The problem at this site was one of mixed chemistry. Our target was an XRE family transcriptional regulator from Hymenobacter, a family known for binding DNA. The patch under study put charged side chains, R24 and R59 on one side of the ledger and D33, E34 and E64 on the other, beside the aromatic pair Y60 and Y61. A binder there had to answer charge with charge, and still find nonpolar surface to bury.

Target sequence: MAAPHSSTFLLELARRLKAVREARGQTLQEVYDETGIHVARLETGRRSVALRTVALLCRYYQVELGQLVAGLEQLLLEQQSQP

The binder was an antibody Fv, a paired heavy-chain and light-chain variable domain, numbered here sequentially along each chain.

Starting design, heavy chain then light chain: VH: EVQLQESGPSLVKPSQTLSLTCSVTGDSVSRHGWSWIRKFPGNKLEYMGYIFIKRTRVYHPSLKSRISITRDTSKNQHYLQLSSVTTEDTATYYCANFNGDYWGEGTLVTVSA VL: DIVLTQSPATLSVTPGDSVSLSCRASQSVTSWLHWYQQKSHESPRLLIKYASTLNSGIPSRFSGSGSGTDFTLSINSVETEDFGMYFCQQDSKNPYTFGGGTKLEIK

Backbone model:
Amino acid sequence: MAAPHSSTFLLELARRLKAVREARGQTLQEVYDETGIHVARLETGRRSVALRTVALLCRYYQVELGQLVAGLEQLLLEQQSQP
Amino acid sequence: EVQLQESGPSLVKPSQTLSLTCSVTGDSVSRHGWSWIRKFPGNKLEYMGYIFIKRTRVYHPSLKSRISITRDTSKNQHYLQLSSVTTEDTATYYCANFNGDYWGEGTLVTVSA
Amino acid sequence: DIVLTQSPATLSVTPGDSVSLSCRASQSVTSWLHWYQQKSHESPRLLIKYASTLNSGIPSRFSGSGSGTDFTLSINSVETEDFGMYFCQQDSKNPYTFGGGTKLEIK
Repeated sequence: MAAPHSSTFLLELARRLKAVREARGQTLQEVYDETGIHVARLETGRRSVALRTVALLCRYYQVELGQLVAGLEQLLLEQQSQP
Repeated sequence: EVQLQESGPSLVKPSQTLSLTCSVTGDSVSRHGWSWIRKFPGNKLEYMGYIFIKRTRVYHPSLKSRISITRDTSKNQHYLQLSSVTTEDTATYYCANFNGDYWGEGTLVTVSA
Repeated sequence: DIVLTQSPATLSVTPGDSVSLSCRASQSVTSWLHWYQQKSHESPRLLIKYASTLNSGIPSRFSGSGSGTDFTLSINSVETEDFGMYFCQQDSKNPYTFGGGTKLEIK
């Protein structure tokens, strides 16, 4: 139901999505205009995002999904194991 | 079997505009981003710029004032225009898809008076 | 601009040798570093993408490693068709840039 607080996972995913957009030389408005996806909201790291949405962005930015998400799962397991 | 083929003049005079065409067969030009890369004498490669899947274009800052990359989906082609050329623009010009899986054969363009 | 420095500039080897080619970036490119081969009179050929992922159709004797600023292309047991130029390329930050290349030649 409700996602946990802004997690290290979501913050790192948001950072990576921003980095990809900037590496492709695009503004937030350009991506919205071309995809219909509100990437500004995703780039805050404050919301869960559907895997399908991330995959659509990867196709749009022409990066591999596996590369974008590599190692993110470690942030969830490490976060859970810390006191 | 995606194939790319550059075409255009092999000799251009200084101050003129270099215009090259990349013809795409085996896939639609609308399904990929497209890049232009050039190789100078001495084996130095320069990434000139690209056109994104839709209409967004990104150019090397040193070329921004004189480069244009466009495409025509009805002809399944994409294009490079480089204005105000000098002898320093002498190079082999390649078209490629953005991800680098498909390259044209390259075309040598010499800029000489 | 991110400068990619490749070393050595020339590497002379006998077929069957195993070799490593270095690419060093002037600032972090994370894993957004790709390797190309270009033989005489041919177009560049993508070998390795994202530092370590072998491109489709590329022989398994090629491999890549590294992240951040230091990257290596390795060729296990060089074959005669492997001689030519090797370039690294980054697409982490505009302008995208290539290294100066390493020439792999027969000893």

Structures and outcomes alike were computed, not measured: a structure prediction model scored each interface, and every effect on binding was read from that. Each trial was compared with the best design so far, the baseline.

Trial 1 paired heavy-chain F52I with light-chain Y50A, and it ranked far lower in the prediction. In the baseline, heavy-chain F52, in CDR-H2, packed on target R24, Q26 and Y61. Light-chain Y50, in CDR-L2, packed on target E64 and Q67 and hydrogen-bonded to the backbone of E64. Both mutations removed an aromatic ring, which may have cost buried surface, but the model gave no trustworthy pose, and the pair can't be separated. The baseline stayed.

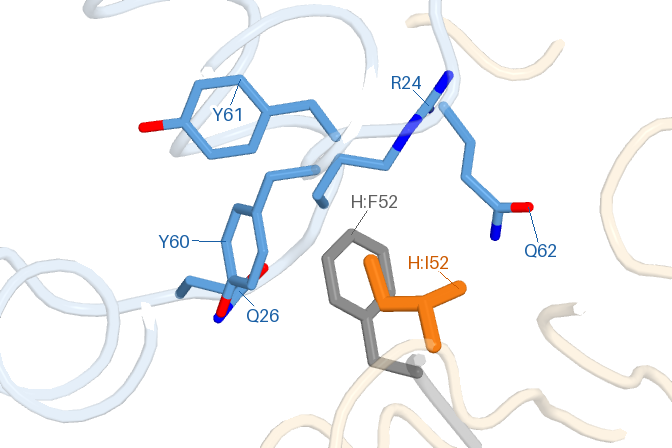
Heavy-chain F52I near target R24, Q26, Y60, Y61 and Q62, with the old side chain in gray, the new one in orange and the target in blue. Here and below, any dashes link polar atoms that lie close in one sampled model; only those that persist from model to model count as bonds in the text.

Trial 2 was a single mutation, heavy-chain T56L, and it came out far behind in the prediction. T56, also in CDR-H2, packed on target Q26 and hydrogen-bonded to E34. Leucine's side chain can't hydrogen-bond, so a likely reason is a greasy group left among polar neighbors. The variant's own contacts couldn't be read with confidence. The baseline was unchanged.

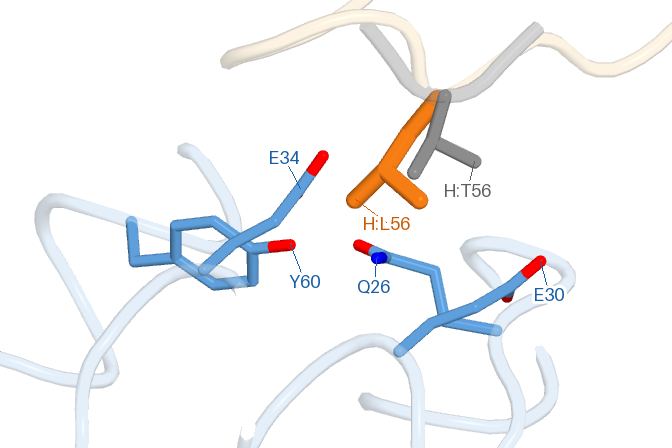
Heavy-chain T56L, drawn with target Q26, E30, E34 and Y60.

Trial 3 returned to the positions of trial 1 with heavy-chain F52P and light-chain Y50H. Again the prediction ranked it far lower. Proline is small and rigid, histidine smaller and more polar than tyrosine, so both may have given up packing, F52 against R24, Q26 and Y61, and Y50 against E64 and Q67. With no reliable pose, that remained a guess, and neither mutation could be blamed alone. The baseline held.

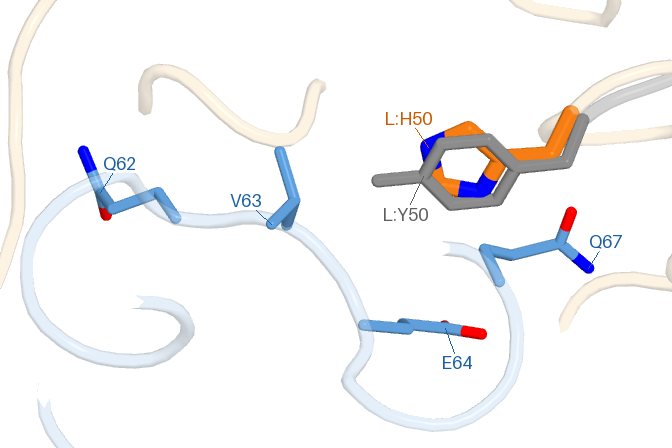
Light-chain Y50H, drawn with target Q62, V63, E64 and Q67.

Trial 4 tested heavy-chain F98M, and it ranked level with the baseline. F98, in CDR-H3, packed on target R24 and Q62; M98 kept only the contact with Q62. Light-chain W32 also lost its packing on R24. Methionine is nonpolar too, which may be why the swap was tolerated. A tie didn't replace the baseline, so F98 stayed.

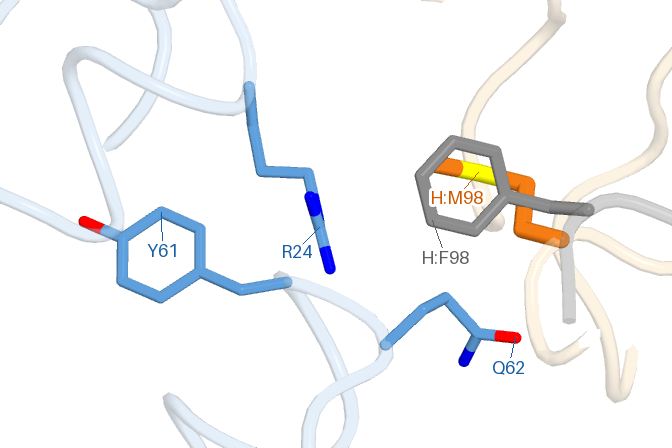
Heavy-chain F98M, drawn with target R24, Y61 and Q62.

Trial 5 carried light-chain Y96W, and it came out behind in the prediction. Y96, in CDR-L3, made hydrogen bonds to the backbone of target A23 and to R24. W96 kept the first but only packed on R24. Nearby, light-chain N94 lost its hydrogen bond to the A23 backbone, and light-chain W32 its packing on R24. The larger tryptophan probably disturbed its neighbors. The baseline stayed put.

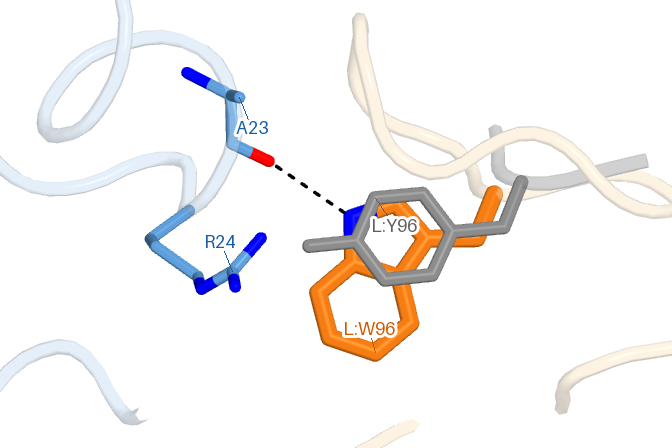
Light-chain Y96W, drawn with target A23 and R24.

Trial 6 was heavy-chain Y50I, and the prediction put it level with the baseline. Y50, in CDR-H2, packed on target R24 and hydrogen-bonded to its backbone, whereas I50 made no lasting contact with the target. Elsewhere the contacts were reshuffled: heavy-chain F52 reached Q62 but left Q26, and R31 gained a backbone hydrogen bond to R59. Those gains may have offset the loss. Y50 was kept.

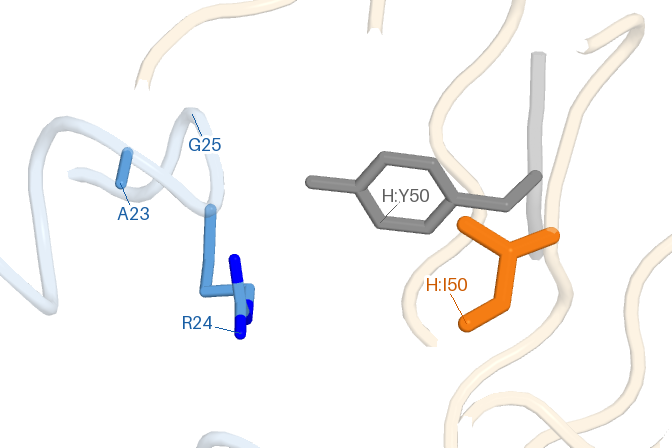
Heavy-chain Y50I, drawn with target A23, R24 and G25.

Trial 7 made the mutation heavy-chain G100L, in CDR-H3, and it ranked higher in the prediction. Neither G100 nor L100 held any steady contact with the target, and two heavy-chain backbone hydrogen bonds, G33 to Q62 and R55 to E34, dropped out. The contacts therefore don't explain the gain. G100L was carried forward in the new baseline.

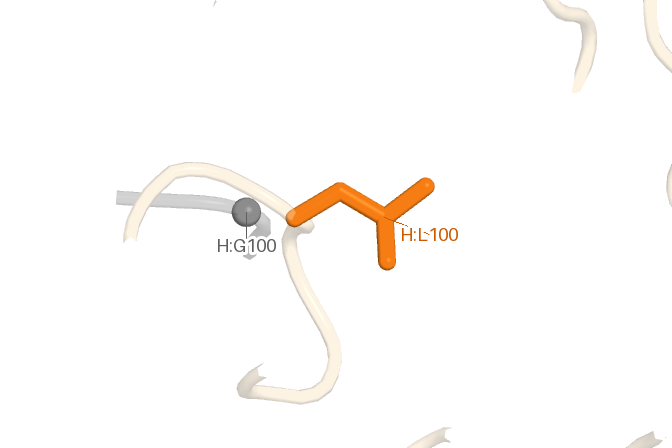
Heavy-chain G100L, with no target residue close enough to be drawn.

Trial 8 joined heavy-chain F52I + K54R on that new baseline, and it ranked far lower in the prediction. F52 now packed on target R24, Q26, Y60 and Y61, but I52 touched only Y60. R54 hydrogen-bonded to the backbone of E34 and packed on Y60, where K54 had packed on E34. The pose shifted as well, and light-chain Y50 and D91 each lost a hydrogen bond. Lost aromatic packing at 52 is a plausible cause, though the mutations came together. The baseline remained.

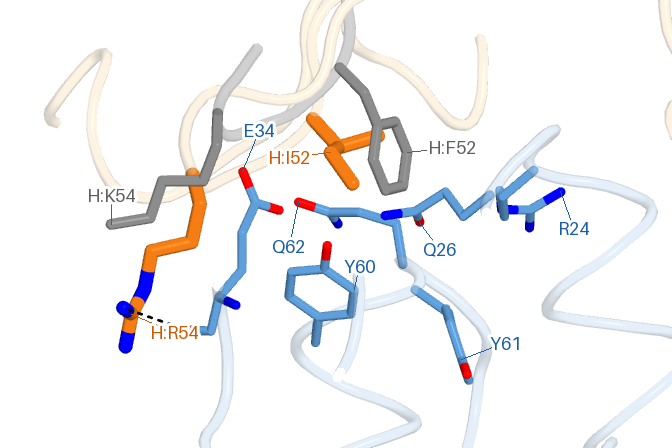
Heavy-chain F52I and K54R, drawn with target R24, Q26, E34, Y60, Y61 and Q62.

Trial 9 paired heavy-chain F98N with light-chain D91E, and it came out far behind in the prediction. F98 had packed on target R24 and Q62. D91, in CDR-L3, had held R24 through a salt bridge and a backbone hydrogen bond. Glutamate keeps the charge on a longer side chain, while asparagine swaps a nonpolar ring for a polar group, so F98N is the bigger chemical change. Without a dependable pose, the blame couldn't be assigned. The baseline was kept.

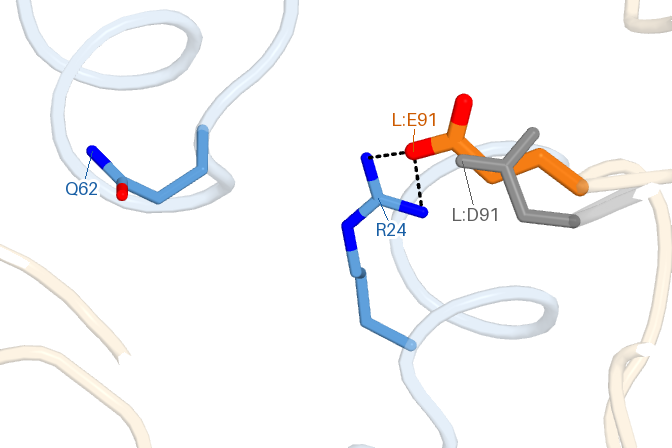
Light-chain D91E, drawn with target R24 and Q62.

Trial 10 put light-chain S92Y + Y96W together in CDR-L3, and the prediction ranked it far lower. S92 had hardly met the target; Y92 packed on A19. W96 kept its hydrogen bond to the A23 backbone but lost the one to R24, and light-chain D91 lost both its salt bridge and its backbone hydrogen bond to R24. Two larger aromatics side by side may have crowded the loop. The baseline stood.

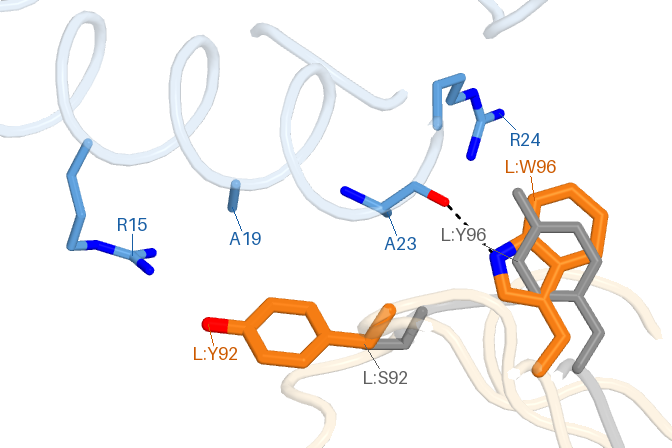
Light-chain S92Y and Y96W, drawn with target R15, A19, A23 and R24.

Trial 11 was light-chain T53I, in CDR-L2, and it ranked lower in the prediction. T53 had only grazed target Q67, and I53 packed on it properly. Even so, light-chain Y50 lost its hydrogen bond to the E64 backbone. Setting a nonpolar side chain against a polar glutamine may simply have been a poor trade. The baseline didn't move.

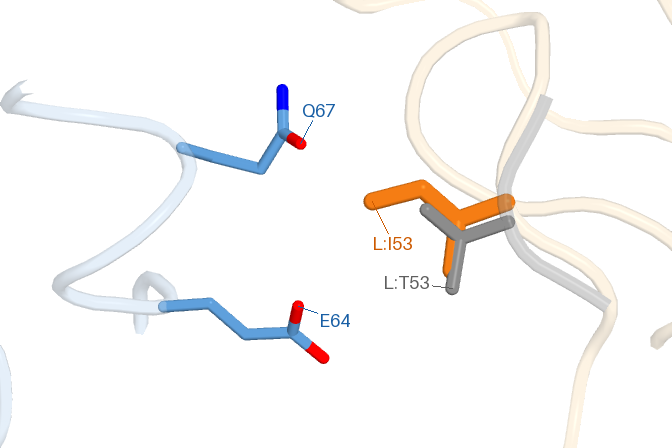
Light-chain T53I, drawn with target E64 and Q67.

Trial 12 combined light-chain Y50D + S92F, and it came out far behind in the prediction. D50 gave up the packing on target E64 and Q67 and came only loosely near Q62, while F92 packed on R24. An acidic side chain is a doubtful partner for a patch containing E64. The whole pose was different, though, so no single contact could carry the explanation. The baseline was retained.

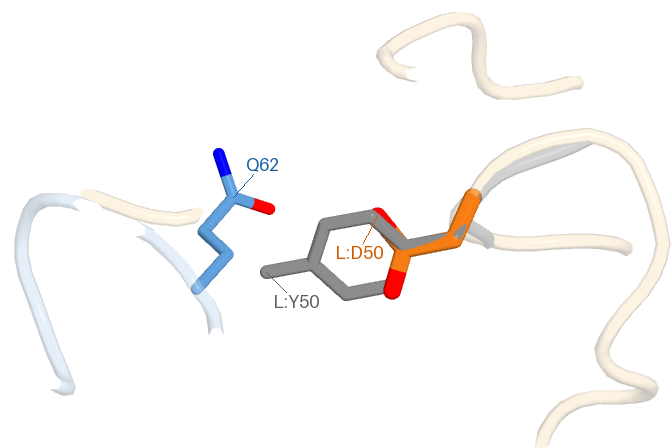
Light-chain Y50D, with the old binder laid onto the new pose, drawn with target Q62.

Trial 13 isolated one mutation, heavy-chain F52Y, and it ranked far lower in the prediction. Y52 gained hydrogen bonds to the backbone of target Y60 and Y61 and still packed on Q26 and Y60, but its packing on R24 and Y61 was gone. The ring survived, so the added polar hydroxyl is the likely trouble, even with new hydrogen bonds to its name. F52 stayed in the baseline.

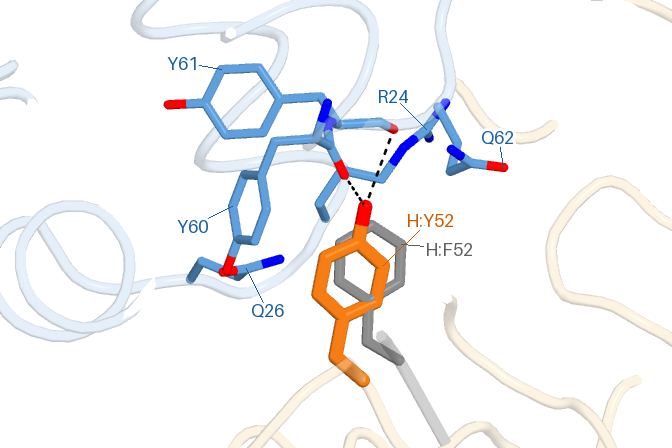
Heavy-chain F52Y, drawn with target R24, Q26, Y60, Y61 and Q62.

Trial 14 brought heavy-chain I53G together with light-chain Y96F, and the pair ranked level with the baseline. G53, in CDR-H2, lost I53's packing on target Y60. F96 couldn't make Y96's hydrogen bonds and packed on A23 instead. Light-chain D91 let go of R24, while heavy-chain G33 and Y50 gained hydrogen bonds, which may have balanced the account. Neither mutation was adopted.

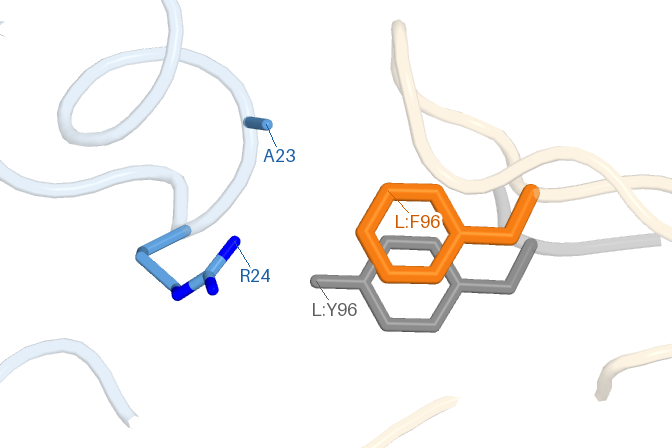
Light-chain Y96F, drawn with target A23 and R24.

Trial 15 paired heavy-chain Y50F with light-chain K49R, and it came out far behind in the prediction. F50 traded a hydrogen bond to the R24 backbone for packing on R24. R49, in the light-chain framework, kept the salt bridge to target E64 but not the packing. Light-chain Y50 and D91 also each lost a hydrogen bond. Those changes look modest beside so large a drop, and the two mutations weren't separated. The baseline stayed.

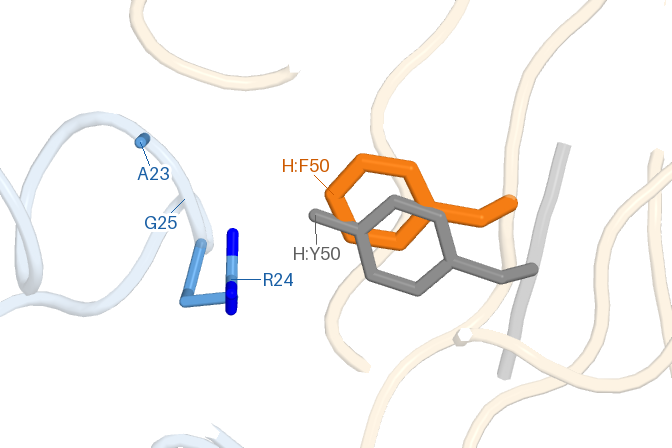
Heavy-chain Y50F, drawn with target A23, R24 and G25.

Trial 16 joined heavy-chain I53H with light-chain Y50F, and it ranked higher in the prediction. H53 kept the packing on target Y60 and added a hydrogen bond to its backbone. F50 lost the hydrogen bond to the E64 backbone but still packed on E64 and Q67. Heavy-chain H32 also picked up contact with Q62. Histidine's mix of ring and polar groups may suit Y60, though the credit belongs to the pair. Both mutations entered the baseline.

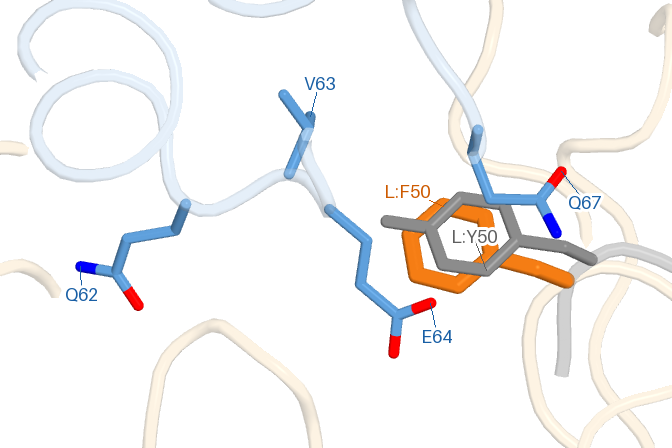
Light-chain Y50F, drawn with target Q62, V63, E64 and Q67.

Trial 17 tried heavy-chain F98W, and the prediction ranked it far lower. F98 was packing on target R24 at this stage. Tryptophan is aromatic and nonpolar as well, so its extra bulk is the natural suspect, but no confident placement was available to check that. F98 was kept.

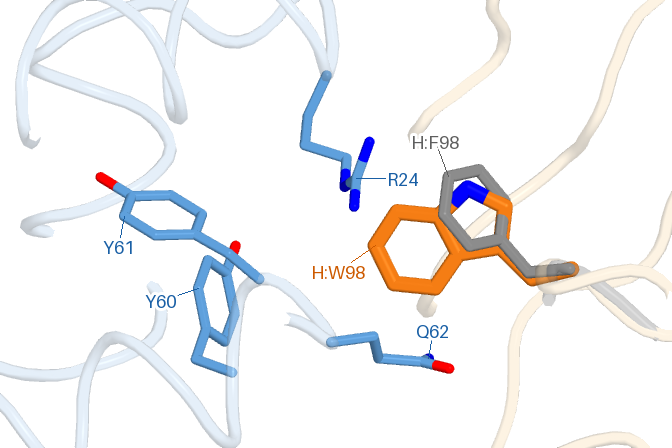
Heavy-chain F98W, drawn with target R24, Y60, Y61 and Q62.

Trial 18 made the mutation light-chain F50K, and it came out far behind in the prediction. K50 abandoned the packing on target E64 and Q67, and instead packed on Q62 and hydrogen-bonded to its backbone, in a different pose. A charged, flexible chain probably couldn't replace the ring's nonpolar surface, even with an acidic residue nearby. F50 stayed.

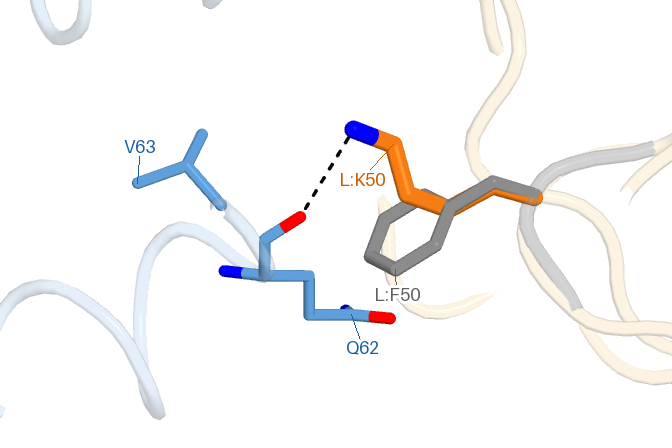
Light-chain F50K, with the old binder laid onto the new pose, drawn with target Q62 and V63.

The overall best was therefore the design from trial 16, carrying heavy-chain G100L + I53H and light-chain Y50F. It ranked far higher than the start, on an interface predicted with moderate confidence.

Final design, heavy chain then light chain: VH: EVQLQESGPSLVKPSQTLSLTCSVTGDSVSRHGWSWIRKFPGNKLEYMGYIFHKRTRVYHPSLKSRISITRDTSKNQHYLQLSSVTTEDTATYYCANFNLDYWGEGTLVTVSA VL: DIVLTQSPATLSVTPGDSVSLSCRASQSVTSWLHWYQQKSHESPRLLIKFASTLNSGIPSRFSGSGSGTDFTLSINSVETEDFGMYFCQQDSKNPYTFGGGTKLEIK

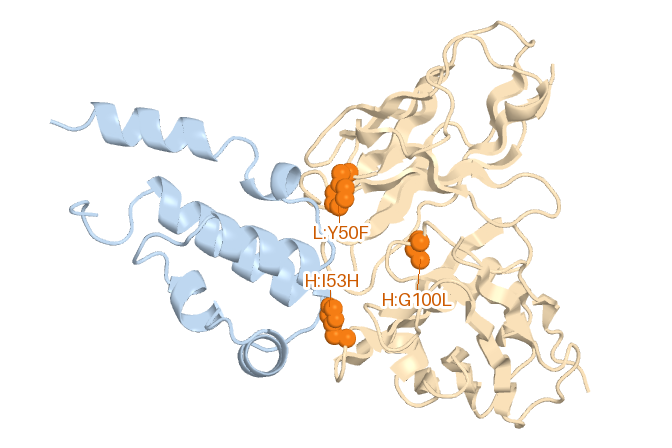
The whole final complex, with the target in pale blue, the binder in pale orange and the side chains that differ from the start as orange spheres.

So what did this target want from a binder? The predictions favored phenylalanine at heavy-chain 52, against R24, Q26 and Y61: tyrosine alone fell far behind, and isoleucine and proline did so in company. Heavy-chain 98 favored a nonpolar side chain of moderate size, with methionine level and tryptophan far worse. At heavy-chain 56, small, polar threonine beat leucine.

On the light chain, position 50 favored an aromatic ring over E64 and Q67. Lysine failed there by itself; alanine, histidine and aspartate failed only in pairs. Y96 was better left unenlarged, and T53 better left polar. D91 and K49 matched charges with R24 and E64, and their close substitutes, glutamate and arginine, were tried only alongside other mutations, so doubt remains.

Heavy-chain 50 was more forgiving, since isoleucine ranked level. Histidine at heavy-chain 53 looked promising beside Y60, but was tested only with light-chain Y50F. G100L helped in the prediction for reasons the contacts don't show. What the predictions advised against was extra bulk at heavy-chain 98 or light-chain 96, a greasy side chain at heavy-chain 56, and trust in a new hydrogen bond that costs good packing.